# Shaping a minibinder for Schistosoma heme-binding protein 2

A tyrosine on one strand of Schistosoma heme-binding protein 2 offers a binder two things at once: a backbone to pair with and an aromatic ring to pack against. Our 65-residue minibinder starts out using both. Nothing here has been tested at the bench, so every structure and every change in binding is a model's prediction.

Target sequence: MSIETAPYTVSKAWTQEKVELREYNSLRWVCAMSHESSMDKASKECFWKLFRYIGGKNAQKVKVPMTAPVTIESKPDNQSVMKRCFTMGFYIPEAFQSNPPAPTEDGVFIETRPAMKVYCCALNSA

Starting binder: QDLSIHADEDVTEADLDAYLAGRARLRSLRFDAPPLSPEGFPGLENTPATRRALRRILAAIEEDR

The binder's first strand pairs with the target strand carrying that tyrosine, Y119, and its second pairs with target V70 and I72. Its second helix lies across target W14, V19 and C121. Each mutant is compared with the baseline, the best design so far, and mutations always refer to the binder.

## Where the second helix meets the target

We begin with D2→E and A60→N. Near the binder's N-terminus, D2 forms a salt bridge with target R22 and touches C121, while A60, in the second helix, rests on target W14, E17 and V19. Predicted binding is greatly diminished, and the model cannot place the mutant reliably. A polar amide may sit poorly against tryptophan and valine, but either mutation could be responsible.

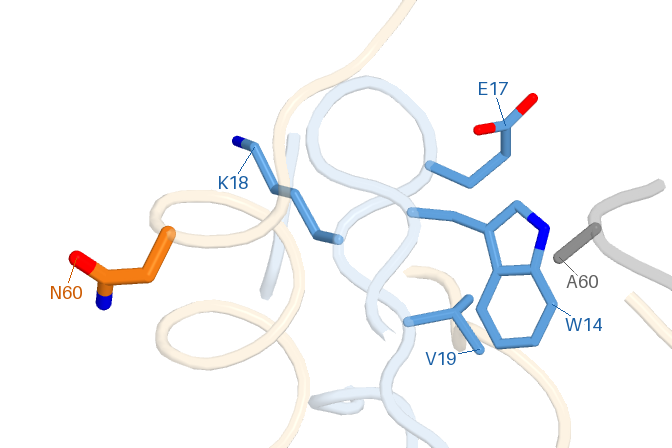
A60→N laid onto the baseline's pose near target W14, E17 and V19, with the old side chain gray, the new one orange and target residues blue. Dashes in these pictures mark polar contacts in a single prediction; the discussion ignores those that don't recur across predictions.

The next mutant combines A33→S and R56→I. A33, in the second strand, pairs with the backbone of target V70. The helical R56 lies against target E17 and C121 and hydrogen-bonds to the backbone of A126. Predicted binding is far weaker than the baseline's, again without a dependable pose. Isoleucine cannot make arginine's hydrogen bond, which may matter, though the serine could also contribute.

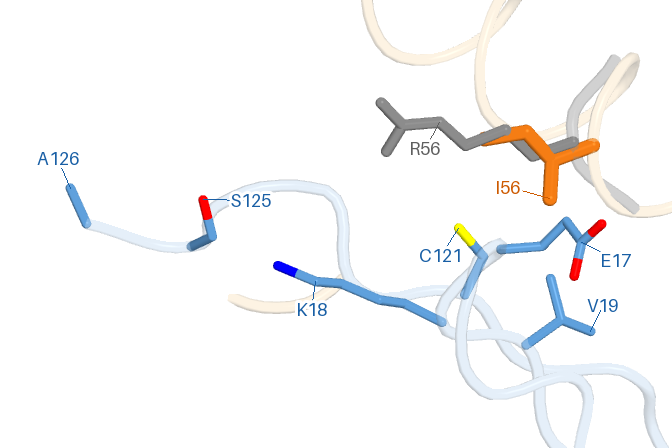
R56→I near target E17, C121 and A126.

## The second strand and the loop after it

L29, in the second strand, only grazes target I72, E73 and S74, and P42, in the loop, only grazes target D40. With L29→I and P42→R, predicted binding improves. I29 now makes a backbone hydrogen bond with target S74, while R42 stays at the fringe of D40. Beta-branched side chains suit strands, so isoleucine may steady the pairing, although neither mutation is tested alone. Both join the baseline.

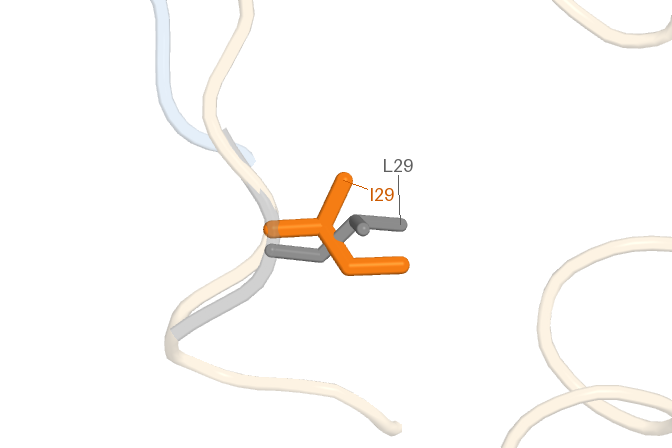
L29→I, with no target residue close enough to be drawn.

In the same loop, binder E39 brushes target K44. Applied to the baseline, E39→L is predicted to disfavor binding. Leucine finds no lasting partner, binder G43 loses its hydrogen bond to target D40, and binder E45 loses target M39 and its salt bridge with R84. The glutamate may help position the loop despite making little direct contact.

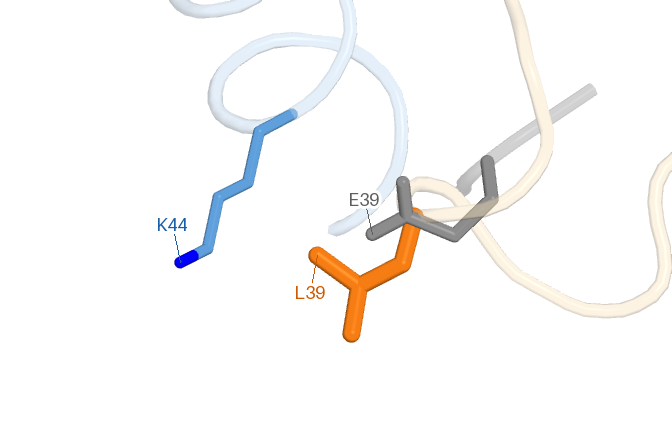
E39→L beside target K44.

## Along the second helix

R52→I and R56→Y replace two helical arginines. R52 just reaches target S125, while R56 lies on target E17 and C121, close to the like-charged K18. Set against the baseline, the mutant is inferior in predicted binding. Y56 keeps the packing, and I52 has no stable contact. Removing positive charge near target E17 may cost more than relieving the repulsion from K18 gains.

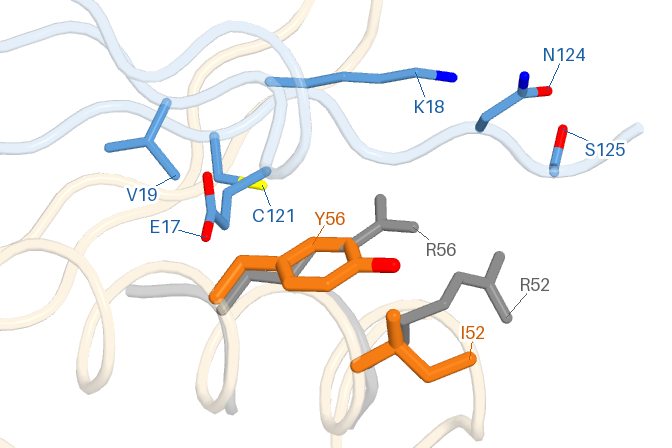
R56→Y and R52→I near target E17, K18, C121 and S125.

A60→V enlarges the alanine resting on target W14 and V19. It keeps predicted affinity at about the baseline level. Valine also reaches target E17 and Y119, but binder E63 loses touch with W14. The spot seems to tolerate a somewhat larger nonpolar group without rewarding it, and alanine stays.

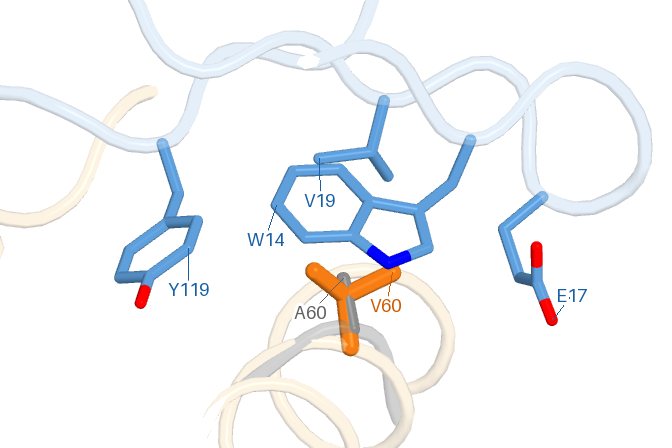
A60→V among target W14, E17, V19 and Y119.

## The first strand

Here we examine L3→D with I5→V. L3, just before the first strand, pairs with the backbone of target C121 and leans on L123, while I5 pairs with target Y119. Predicted binding is sharply diminished, and no reliable pose emerges. Aspartate is a poor strand former and an awkward neighbor for leucine, making it the likelier cause, though the pair cannot be separated.

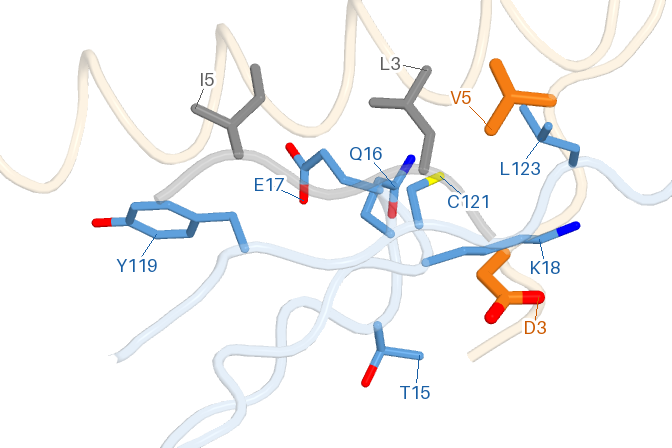
L3→D and I5→V laid onto the baseline's pose near target Y119, C121 and L123.

Farther along, A7→V changes a residue that pairs with the backbone of target K117 and packs against K117 and Y119. This mutant's predicted binding is stronger than the baseline's. The strand slides by two residues: V7 now pairs with target Y119, binder E9 takes over K117 and touches L21, and binder I5 moves to C121. Valine's preference for strands may favor this new register, and it is carried forward.

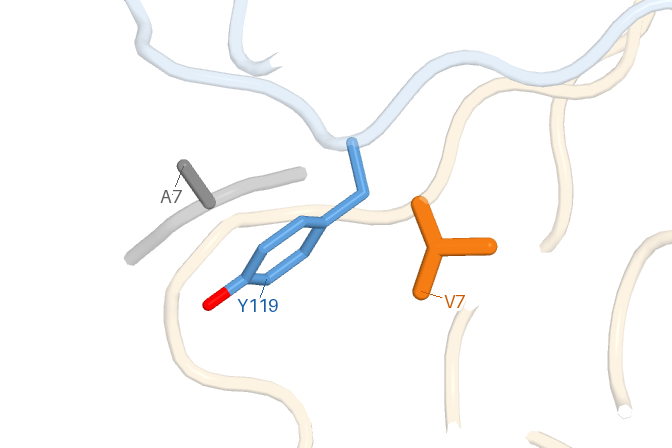
A7→V beside target Y119, with the old binder laid onto the new pose.

In the new register, binder S4 skims the target from C120 to L123. With S4→R, predicted binding weakens. The arginine packs against target C120, C121 and A122, but also against R22. Bringing two positive charges together probably outweighs the added contact.

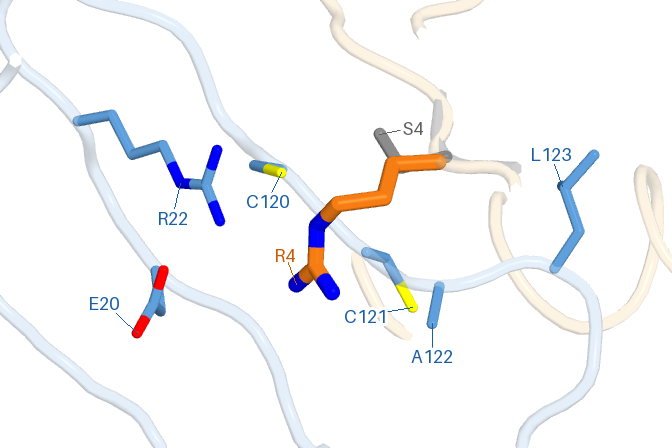
S4→R near target R22, C120, C121 and A122.

## The helix face and the strand edges

Two helical residues change next, through A49→V and I57→V. A49 hardly meets target L123, whereas I57 sits on target V19, Y119 and C121. Together the mutations are predicted to disfavor binding. V49 gains packing on L123, but V57 retains only Y119. The shorter side chain plausibly leaves this nonpolar patch underfilled, though V49 may share the blame.

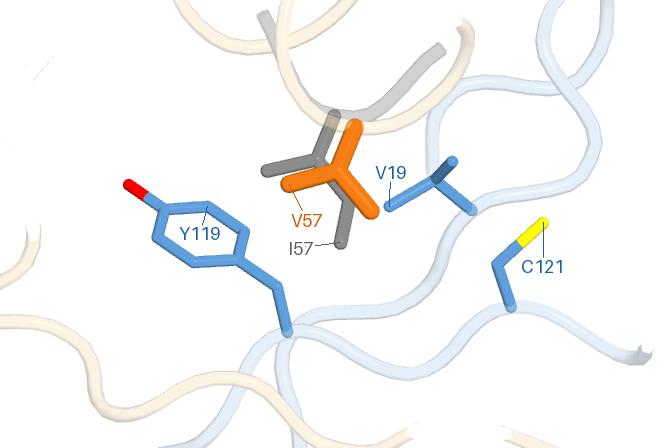
I57→V against target V19, Y119 and C121.

I5→M and R56→L alter strand and helix together. I5 pairs with target C121 and packs on it and L123. R56 lies on target E17 and C121 and now hydrogen-bonds to S125. The mutant's predicted binding is far inferior to the baseline's. M5 keeps the backbone bond but loses packing on C121, and L56 loses the bond to S125. All the mutants that replace R56 fare worse, which hints that arginine matters, but each carries a second mutation.

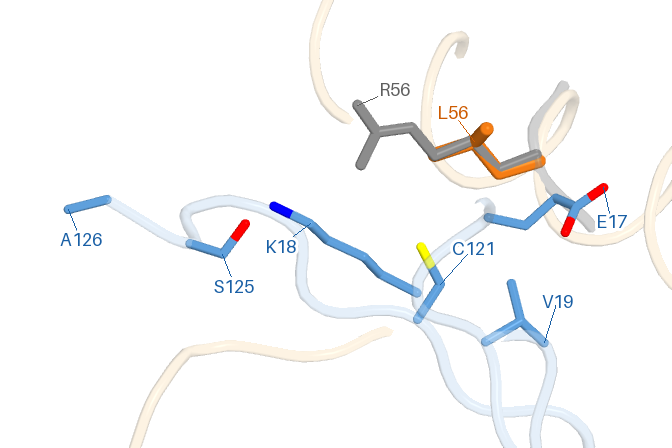
R56→L near target E17, C121 and S125.

On the second strand, D32→H replaces an aspartate that touches target P69. It lowers predicted affinity. Histidine keeps P69 and adds target T71, while binder E9, far along the interface, loses target L21. These contacts offer no clear explanation.

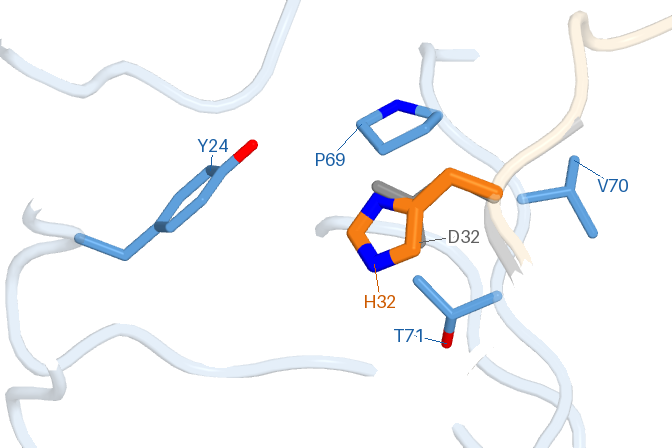
D32→H near target P69 and T71.

Here S4→R returns, alongside D64→N. S4 lightly contacts target C120 to L123, and D64, at the end of the second helix, touches target W14 and forms a salt bridge with K12. Predicted binding is heavily diminished. R4 again sits near target R22, and N64 trades the salt bridge for a hydrogen bond. The drop exceeds that of S4→R alone, suggesting that asparagine adds a cost in this background.

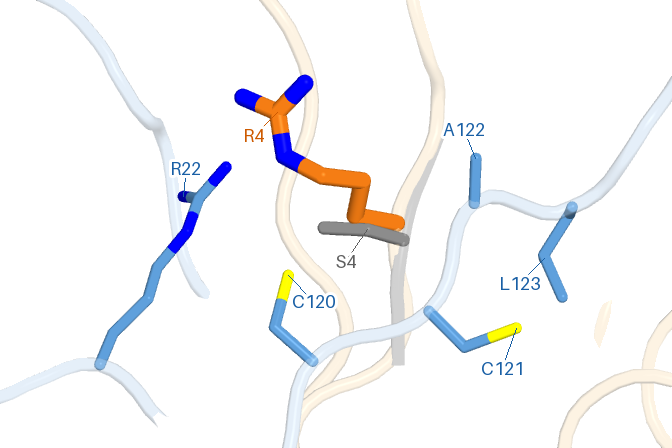
S4→R beside target R22, C120 and A122.

## The loops and the first strand

V7→A undoes the valine paired with target Y119, while F41→P replaces a loop phenylalanine nestled among target M39, S43, V70, T71, I72 and M88. Predicted binding is weaker than the baseline's. The pose shifts and the first strand slips back, with A7 pairing with target K117 again. P41 keeps target V70, I72 and M88 and adds F47, but no longer packs on M39 or T71. The register change fits the earlier A7→V result, so proline's own effect is uncertain.

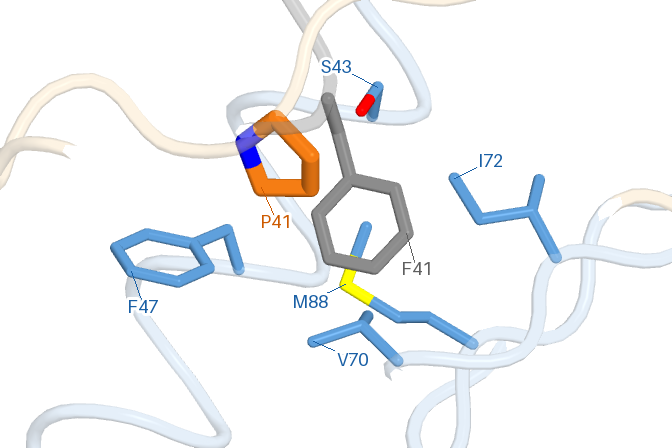
F41→P among target F47, V70, I72 and M88, with the old binder laid onto the new pose.

H6, in the first strand, lies on target Y24, V118 and C120, and D64 still holds its salt bridge with target K12. With H6→E and D64→N, predicted binding improves. E6 keeps histidine's packing and adds a salt bridge with target R22 and a hydrogen bond to Y24. N64 hydrogen-bonds to K12. Since D64→N did not help alongside S4→R, the glutamate is the likelier source of the gain, though it is never tested alone. Both enter the baseline.

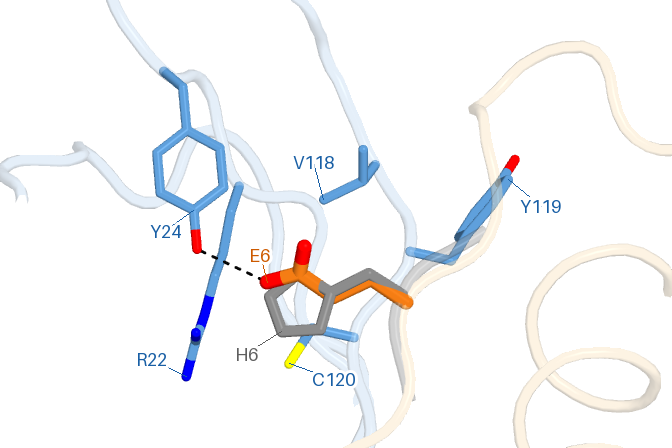
H6→E beside target R22, Y24, V118 and C120.

A24→P changes a residue in the loop before the second strand that has no persistent contact with the target. It is predicted to strongly disfavor binding. Proline touches target M82, but binder R25 loses its packing on target R84, I29 on S74, and V11 on Y119. Its rigid ring may bend the loop in a way that unsettles the neighboring contacts.

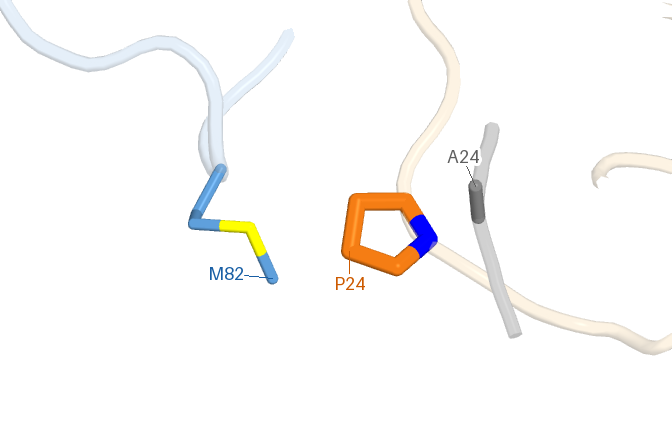
A24→P near target M82.

## The whole interface

The best design carries H6→E, A7→V, L29→I, P42→R and D64→N. Its predicted binding is far better than the starting binder's, and the model is confident in the interface.

Final binder: QDLSIEVDEDVTEADLDAYLAGRARLRSIRFDAPPLSPEGFRGLENTPATRRALRRILAAIEENR

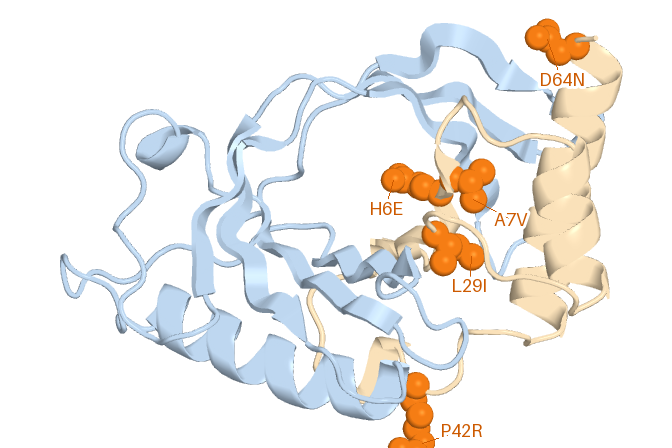
The final complex, with the target pale blue, the binder pale orange and the side chains that differ from the start shown as orange spheres.

## What this target wants

The predictions favor a binder that pairs with two target strands. Binder L3, I5, V7 and E9 run along target L123, C121, Y119 and K117, with valine at position 7 apparently setting the register. Binder I29, F31 and A33 pair with target S74, I72 and V70. Beta-branched side chains look well suited to positions 5, 7 and 29.

Around these strands, the favored design has an acid at position 6 facing target R22 and Y24, and isoleucine at 57 covering target V19, Y119 and C121. Position 60 takes a small nonpolar residue against target W14. It seems prudent to keep binder R56 beside target E17, and binder F41 against target V70, I72 and M88, although neither is changed in isolation.

The predictions argue against arginine at position 4 near target R22, histidine at 32, leucine at 39 and proline at 24. Those last two positions make little or no contact in the baseline, so even apparently free loop residues deserve care. Extra contacts alone are a poor guide here: the favored designs gain backbone pairing and matched charges.